# Designing a Minibinder Against an Anti-Sigma Factor

The target is an anti-sigma factor from an unclassified *Bosea* species, and the sequence used may be one domain of it. Anti-sigma factors typically regulate bacterial transcription by holding sigma factors inactive. The binder is a 91-residue helical minibinder.

Target sequence: MTGSARDTLLARDLLSAHLRSLQQESPIQVASSDAHTVKPWFAGKVDFSPEVRDLAAQGYPLLGGRLDTIAGRRVGVLVYKRRLHLINVFAWASDAPDTAPALTKRNGYNLLSWTRGGVVYTAVSDLDGDELKQLSQML
Starting binder sequence: SREEEVEEIRREILEAFRLQREIVEGGGSEEERRRFEELARRLEESFERLAALPPRPEDVRLFWLLRAFLRQAGRSERFEEHFRRIDEALA

Co-folded model of the target and the binder:
């Protein structure tokens, strides 16, 4: 399987997880806008500590967090909202070097990925790509 | 009631997503394809009715689902202006 085919499968799995979260009764398992509640909630549940911030003053309120599974791996998810758009920020541990945000598009959804401090983040939403980049810069 | 209509639309969206998955992954039976097309048409009509009303904040989750479905089904183009207006009205 080529790197491009592997990237395509990962994008499909992330979008599927996003769409499933819209279909559940709730997209969150810890319901809090307080980063001091959400960040420690992940302790003991994932093998990394995600960056968590409430960005309500910037127009990106934090709704909470959840666990999910992507390609057989347990991941953390930070759940944000901007206007009529739900934003899932999937996060998992990685030994890859830090990267700038990279945007891809699939079926009307934007997927923005970056690696920072040993954690890969991918924000998935139908929110405009520039607005997703703003979220990544403030996180 | 409006709440009963919203719940019925939500159930239809979930069923339509299930059928779409079956069709994409397994090719789908003729029955499944016919049911999917029927649901998709009904959901388009339902959205037209809802879009003619002032949007309510309590319907945000329904609009998330409707938009997601219509986009994944390739049926969203004629509704994108409606979604833009709803987004602005609820901002």
């Amino acid at each position: 399987m080529t790197g491009s085919a592997r990237d395509t499968l990962l994008a499909r799995d992330l979008l599927s997880a996003h769409l499933r979260s819209l279909q559940q009764e709730s997209p969150i398992q810890v319901a809090s806008s307080d980063a001091h509640t959400v960040k420690p909630w992940f302790a003991g549940k994932v093998d990394f500590s995600p960056e968590v911030r409430d960005l309500a003053a910037q127009g990106y309120p934090l709704l909470g967090g959840r666990l999910d599974t992507i390609a057989g791996r347990r991941v953390g998810v930070l759940v944000y909202k901007r206007r009529l758009h739900l934003i899932n920020v999937f996060a998992w541990a990685s030994d890859a070097p830090d990267t700038a945000p990279a945007l891809t598009k699939r079926n009307g959804y934007n997927l923005l990925s970056w690696t920072r401090g040993g954690v890969v983040y991918t924000a998935v939403s139908d929110l405009d790509g520039d607005e997703l980049k703003q979220l990544s810069q403030m996180l | 009631s409006r709440e009963e209509e919203v719940e019925e639309i939500r159930r239809e969206i979930l069923e339509a997503f299930r059928l779409q998955r079956e069709i994409v992954e397994g090719g789908g039976s003729e029955e499944e394809r016919r049911r999917f097309e029927e649901l998709a048409r009904r959901l388009e009509e339902s959205f037209e009715r809802l879009a003619a009303l002032p949007p309510r904040p309590e319907d945000v989750r329904l609009f998330w689902l409707l938009r997601a479905f219509l986009r994944q089904a390739g049926r969203s183009e004629r509704f994108e202006e409606h979604f833009r207006r709803i987004d602005e009205a609820l901002a």

The binder met a surface built from several parts of the target. A helical stretch offered target Leu19, Leu22 and Gln23, with Gln24 and Glu25 just beyond. A loop supplied Arg83 and Leu84, the neighboring strand His85 and Leu86, and another loop the acidic Asp126.

Binder helix 3 did most of the work. Its Val60, Phe63 and Trp64 rested on target Leu84, while Leu65 covered Leu22 and Gln23. Arg67 and Arg71 both formed salt bridges with Asp126. Helix 1 placed Leu14 and Phe17 against Gln23. Helix 4 contributed Ile86 on Leu84 and Asp87, which paired with Arg83.

Every structure here is a computer model, and every binding effect is a prediction scored from such models, not a laboratory measurement. Each variant is compared with the template, meaning the best design so far.

## 1. Glutamine 72 to glutamate

This swap, on binder helix 3, was predicted to be tolerated: binding was about unchanged, and the template stayed as it was. Gln72 had rested on target Leu19, and Glu72 did the same. The two side chains are similar in size, which probably explains the small effect. Elsewhere, binder Ala91 lost its contact with target Arg83.

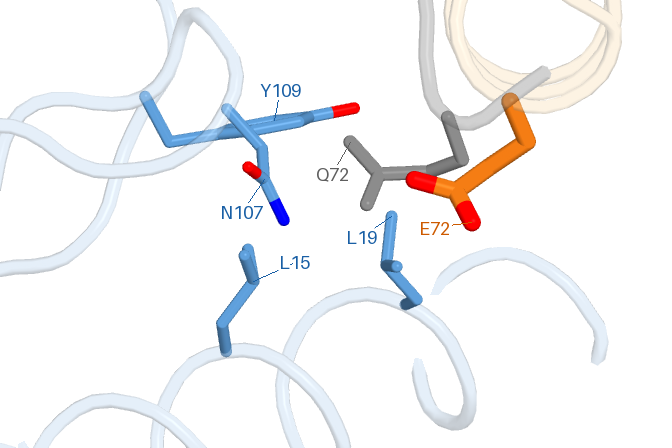
Close-up of glutamine 72 to glutamate near target Leu15, Leu19, Asn107 and Tyr109, with the old side chain in gray, the new one in orange and the target's residues in blue. The close-ups each come from a single predicted structure, whose polar contacts are dashed; the text follows the consensus of the predictions, so the two can differ.

## 2. Alanine 68 to isoleucine

Predicted binding was far weaker, so the template was kept. Ala68, on helix 3, had only grazed target Leu19, Leu22 and Tyr109. With isoleucine there, the model no longer settled on a dependable arrangement of the two proteins. A likely reason is size: isoleucine is bulkier than alanine, and this pose may have had little room for it.

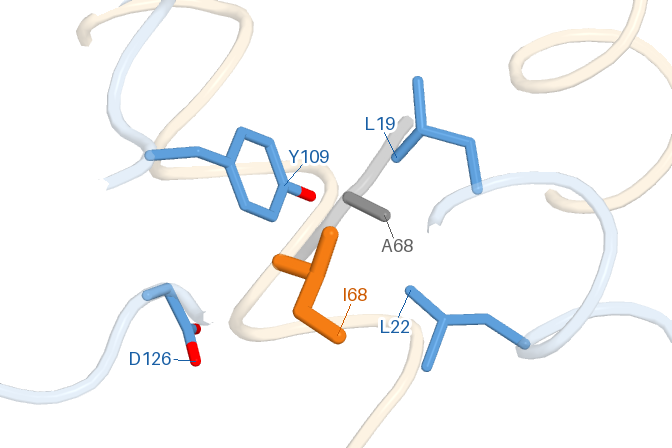
Close-up of alanine 68 to isoleucine, with target Leu19, Leu22, Tyr109 and Asp126.

## 3. Tryptophan 64 to tyrosine, with arginine 71 to glutamate

The pair was expected to hurt binding badly, and the template was retained. Trp64 had covered target Leu22, Leu84 and Leu86 and hydrogen-bonded to the backbone of Leu84. Arg71 had held a salt bridge with Asp126. The variant's placement was too uncertain to read new contacts. Glutamate would put a negative charge where a positive one had faced Asp126, a plausible source of trouble, but the two swaps were not separated.

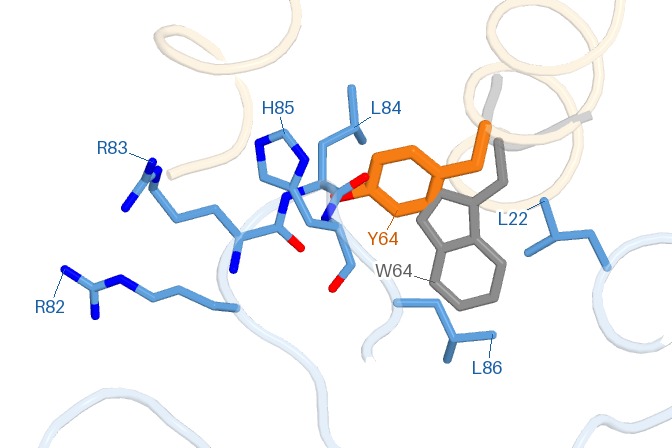
Close-up of tryptophan 64 to tyrosine, laid onto the earlier design's pose, with target Leu22, Arg82, Arg83, Leu84, His85 and Leu86.

## 4. Glutamine 72 to tyrosine

This variant underperformed the template in silico, which therefore stood. Tyr72 touched more of the target than Gln72 had, adding Leu15 and Asn107 to Leu19. Binder Ala91 again lost Arg83, but that also happened with the tolerated glutamate. The contacts do not explain the drop, a reminder that more contact need not mean stronger predicted binding.

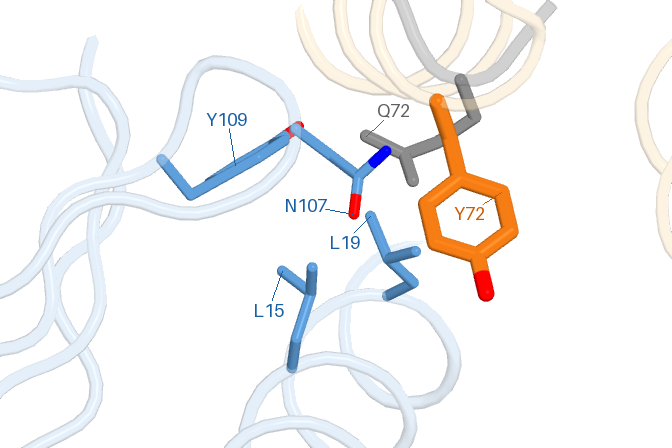
Close-up of glutamine 72 to tyrosine, with target Leu15, Leu19, Asn107 and Tyr109.

## 5. Alanine 68 to arginine, with isoleucine 86 to methionine

Together these swaps were predicted to be severely damaging, and the template did not change. Ala68 had sat lightly beside Leu19, Leu22 and Tyr109, while Ile86, on helix 4, had rested on Leu84. No trustworthy interface emerged for the variant. Arginine is much larger than alanine, so crowding at 68 is again a reasonable suspect, though methionine 86 may have contributed.

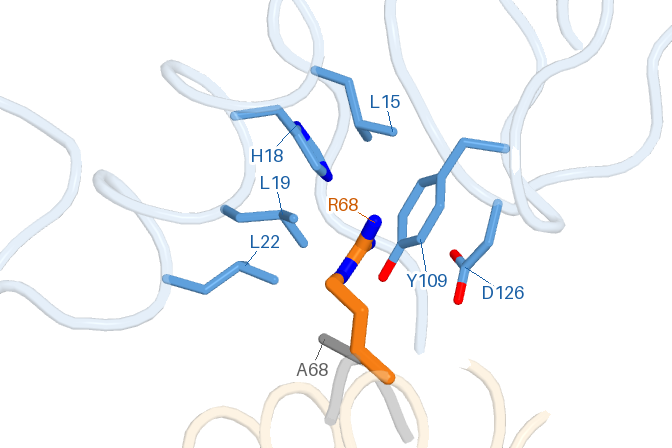
Close-up of alanine 68 to arginine, laid onto the earlier design's pose, with target Leu15, His18, Leu19, Leu22, Tyr109 and Asp126.

## 6. Leucine 65 to histidine, with arginine 71 to methionine

Predicted binding was reduced, and the template carried on. His65 kept contact with target Leu22 and hydrogen-bonded to its backbone, but lost Gln23. Met71 lay against Gly108 and Tyr109 in place of Arg71's salt bridge with Asp126. Methionine has no charge to pair with that aspartate, which may account for part of the loss. Ala68 gained Leu22, while Leu14 lost Gln23, Trp64 lost Leu22 and Arg67 lost its hydrogen bond to His85.

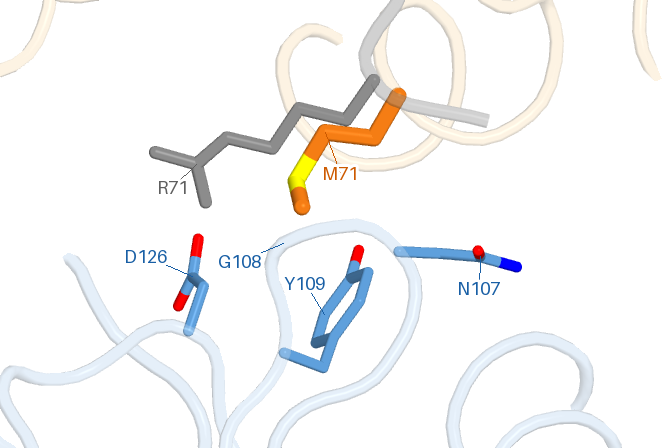
Close-up of arginine 71 to methionine, with target Asn107, Gly108, Tyr109 and Asp126.

## 7. Tryptophan 64 to tyrosine, with leucine 90 to arginine

This pair outperformed the template by a wide margin in silico and became the new template. Tyr64 kept target Leu22 and Leu84 and gained His85, while giving up Trp64's contact with Leu86 and its hydrogen bond to the backbone of Leu84. Arg90, on helix 4, lay against Leu84, which Leu90 had only brushed. Its longer side chain may have helped cover that leucine, but the gain belongs to the pair. Asp87 also gained a hydrogen bond to His85, while Ile86 lost Leu84.

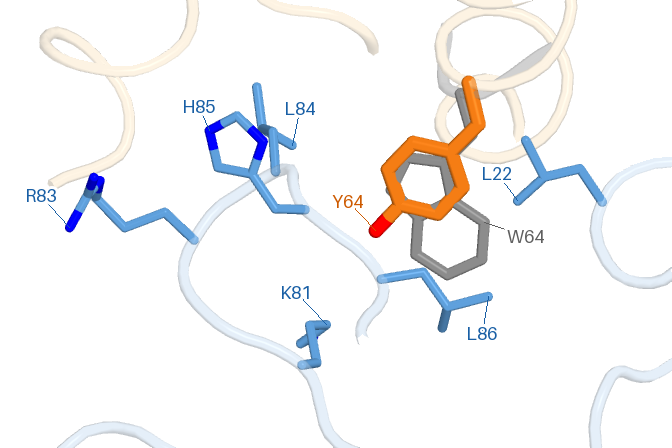
Close-up of tryptophan 64 to tyrosine, with target Leu22, Lys81, Arg83, Leu84, His85 and Leu86.

## 8. Valine 60 to glutamate

This single swap was predicted to be advantageous and joined the template. Val60 had rested on target Leu84. Glu60 kept that contact and added a salt bridge with Lys81. The attraction between opposite charges is a likely reason for the improvement. It came even though binder Arg90 now sat near Lys81, a pairing of like charges.

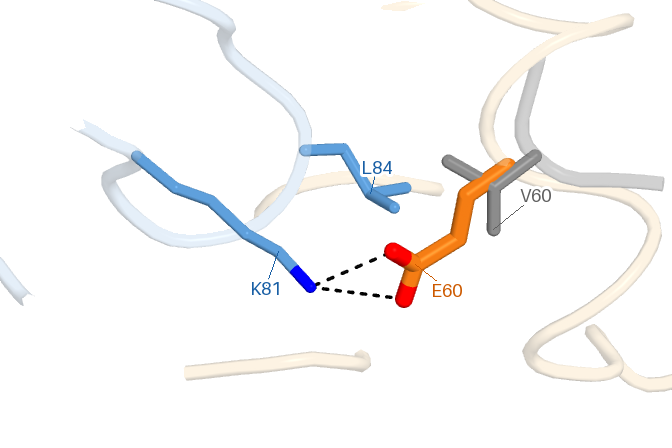
Close-up of valine 60 to glutamate, with target Lys81 and Leu84.

## 9. Phenylalanine 17 to threonine, with glutamine 72 to tyrosine

Predicted binding was far weaker, and the template was unchanged. Phe17, on helix 1, had covered target Gln23. Gln72 had touched Leu19 and hydrogen-bonded to Asn107, through both its side chain and its backbone. The variant's contacts could not be read reliably. Threonine lacks phenylalanine's broad aromatic ring, a possible cause, though tyrosine 72 had already looked unfavorable alone in the earlier template.

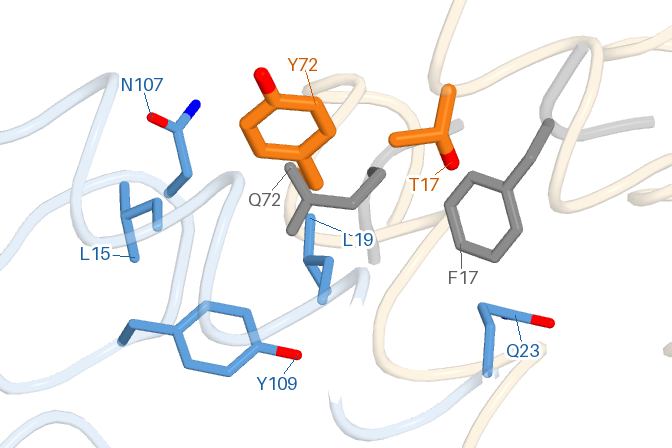
Close-up of phenylalanine 17 to threonine and glutamine 72 to tyrosine, with target Leu15, Leu19, Gln23, Asn107 and Tyr109.

## 10. Alanine 68 to isoleucine, in the newer template

The swap was again predicted to be strongly damaging, so the template remained. Ala68 still made only light contact with Leu19, Leu22 and Tyr109, and isoleucine again left the model without a settled pose. The changes at 60, 64 and 90 had evidently not made isoleucine acceptable here; limited space remains the simplest inference.

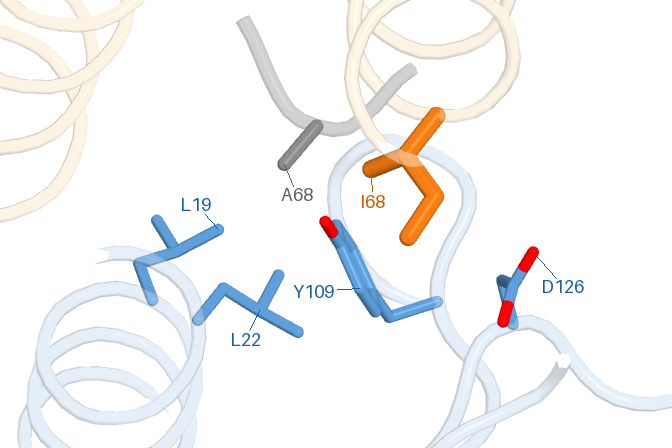
Close-up of alanine 68 to isoleucine in the newer template, with target Leu19, Leu22, Tyr109 and Asp126.

## 11. Phenylalanine 17 to tyrosine, with phenylalanine 63 to leucine

This variant fell far below the template in silico, and the template was kept. Phe17 had covered target Gln23 and Phe63 had covered Leu84. Both swaps look mild: one adds a hydroxyl, and the other exchanges one hydrophobic side chain for another. With no reliable placement to inspect, the contacts do not show which swap mattered, or why.

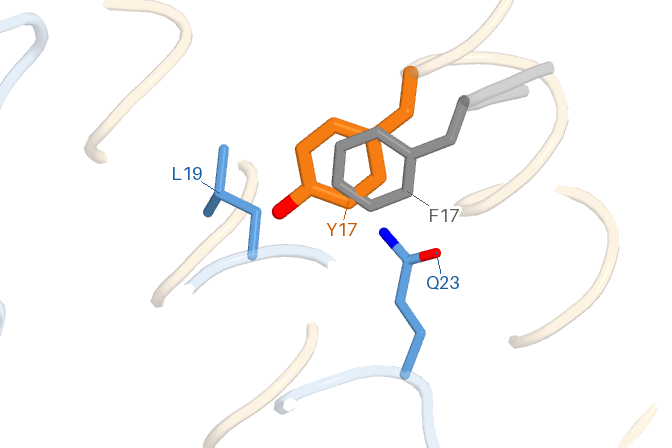
Close-up of phenylalanine 17 to tyrosine, with target Leu19 and Gln23.

## 12. Tyrosine 64 to valine, with alanine 68 to aspartate

The pair was expected to hurt substantially, and the template survived. Tyr64 had touched target Leu22, Leu84, His85 and Leu86; Val64 kept only Leu84. Asp68 gained contact with Leu22 and a hydrogen bond to Tyr109, apparently too little to compensate. Valine's smaller, ringless side chain plausibly left much of the surface uncovered. Arg71's packing on Asp126 and Gln72's hydrogen bond to Asn107 also disappeared.

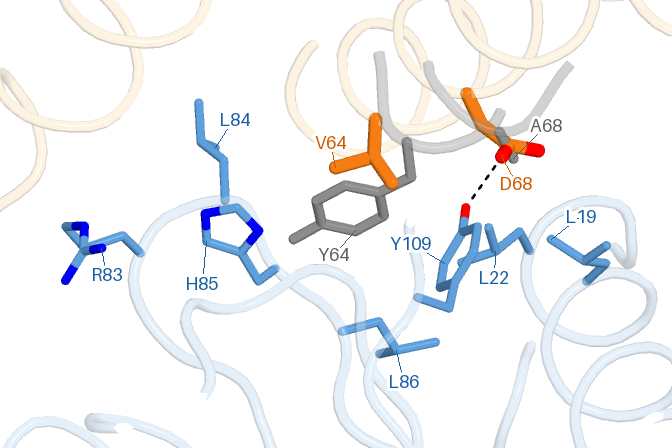
Close-up of tyrosine 64 to valine and alanine 68 to aspartate, with target Leu19, Leu22, Arg83, Leu84, His85, Leu86 and Tyr109.

## 13. Leucine 65 to tyrosine, with alanine 91 to leucine

Predicted binding was greatly reduced, leaving the template in place. Leu65 had nestled against target Leu22 and Gln23, while Ala91, at the binder's end, had only touched Arg83 lightly. The model offered no stable view of the replacements. Tyrosine is bulkier than leucine and may have fitted poorly at 65, but the pair leaves the cause open.

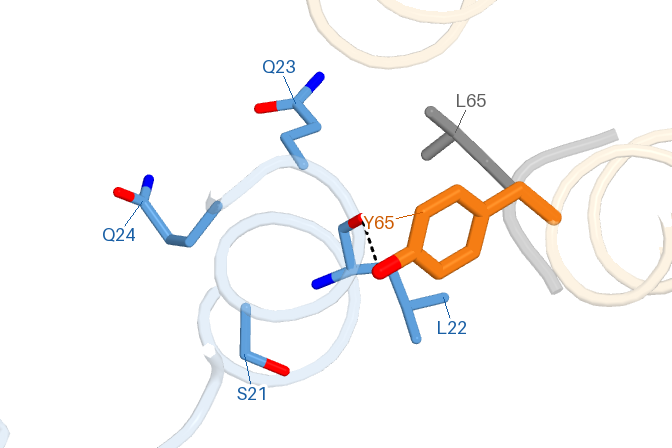
Close-up of leucine 65 to tyrosine, with target Ser21, Leu22, Gln23 and Gln24.

## 14. Tyrosine 64 to phenylalanine, with arginine 71 to alanine

These swaps were predicted to be very damaging, and the template was retained. Tyr64 had spanned Leu22, Leu84, His85 and Leu86, and Arg71 had both packed on Asp126 and formed a salt bridge with it. The new arrangement was unresolved. Alanine cannot replace arginine's charge, a likely cost opposite an aspartate; losing tyrosine's hydroxyl may also have mattered.

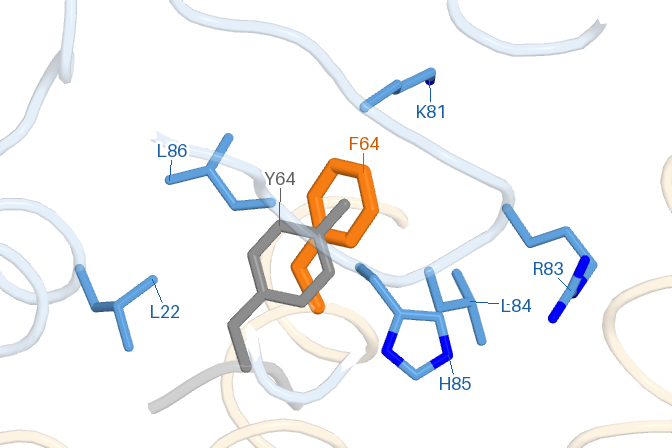
Close-up of tyrosine 64 to phenylalanine, with target Leu22, Lys81, Arg83, Leu84, His85 and Leu86.

## 15. Arginine 67 to tyrosine, with alanine 68 to isoleucine

Predicted binding was stronger, and this variant became the template. The binder shifted on the target. Tyr67 made no lasting contact there, giving up Arg67's salt bridge with Asp126 and its hydrogen bond to the backbone of Leu84. Ile68 now lay against Asp126. Phe17 gained Leu19 and Leu22, and Gln20 gained Leu19, while Glu60 lost its salt bridge with Lys81 and Phe63 lost Leu84. Isoleucine 68 alone had failed in this same template, so its acceptance probably depended on the change at 67. Tyrosine 67 was not tested alone.

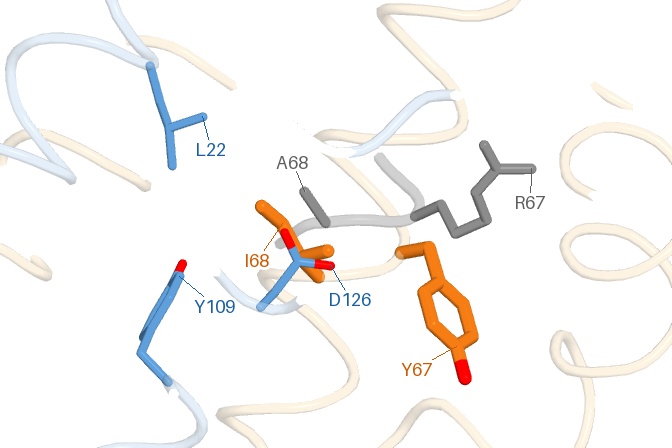
Close-up of alanine 68 to isoleucine and arginine 67 to tyrosine, with the old binder laid onto the new pose and target Leu22, Tyr109 and Asp126.

## 16. Leucine 14 to serine, with leucine 65 to aspartate

This pair was predicted to be highly damaging, so the template stood. Leu14 had rested on target Gln23, but Ser14 held no lasting contact. Asp65 merely skimmed Leu22, which Leu65 had covered. A charged aspartate is a poor match for a leucine, a reasonable explanation for part of the loss. Gln20 also lost Leu19, Arg61 its hydrogen bond to the backbone of Gln24, and Ile86 its contact with Leu84.

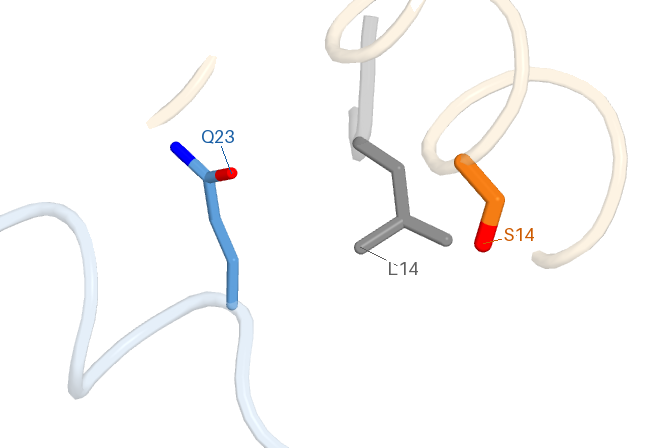
Close-up of leucine 14 to serine, with target Gln23.

## The best design

The best design was the variant carrying tyrosine 67 and isoleucine 68, together with the earlier glutamate 60, tyrosine 64 and arginine 90. Its predicted binding was far stronger than the starting design's.

Final binder sequence: SREEEVEEIRREILEAFRLQREIVEGGGSEEERRRFEELARRLEESFERLAALPPRPEDERLFYLLYIFLRQAGRSERFEEHFRRIDEARA

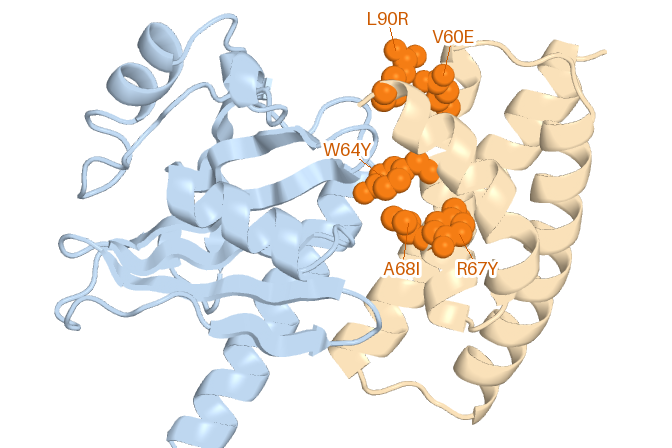
The whole final complex, with the target in pale blue, the binder in pale orange and the side chains that differ from the start as orange spheres.

## What this target wants from a binder

The predictions favor a binder that covers target Leu84 and its neighbors while reaching Leu22 and Asp126. Position 64 suits tyrosine: in the final model it touched Leu84 and His85 and hydrogen-bonded to Asp126 and to the backbone of Leu86. Valine and phenylalanine there did badly, though each came with another swap. Arg90 also lay on Leu84, and glutamate 60 helped by itself, although its salt bridge with Lys81 did not survive the later shift.

Near Leu22, keep leucine at 65. Histidine, tyrosine and aspartate all accompanied losses, but never alone. Opposite Asp126, keep arginine at 71. Glutamate, methionine and alanine all accompanied weaker predictions, again in pairs, and charge pairing offers a sensible rationale. On helix 1, phenylalanine 17 is the safer choice, since threonine and tyrosine appeared only in failing pairs.

Position 72 accepts glutamine or, in the starting design, glutamate; tyrosine was worse even alone. Position 68 teaches context: avoid enlarging alanine by itself, but consider isoleucine together with tyrosine 67. Above all, judge a swap by the whole predicted interface, because added contacts did not always bring stronger predicted binding.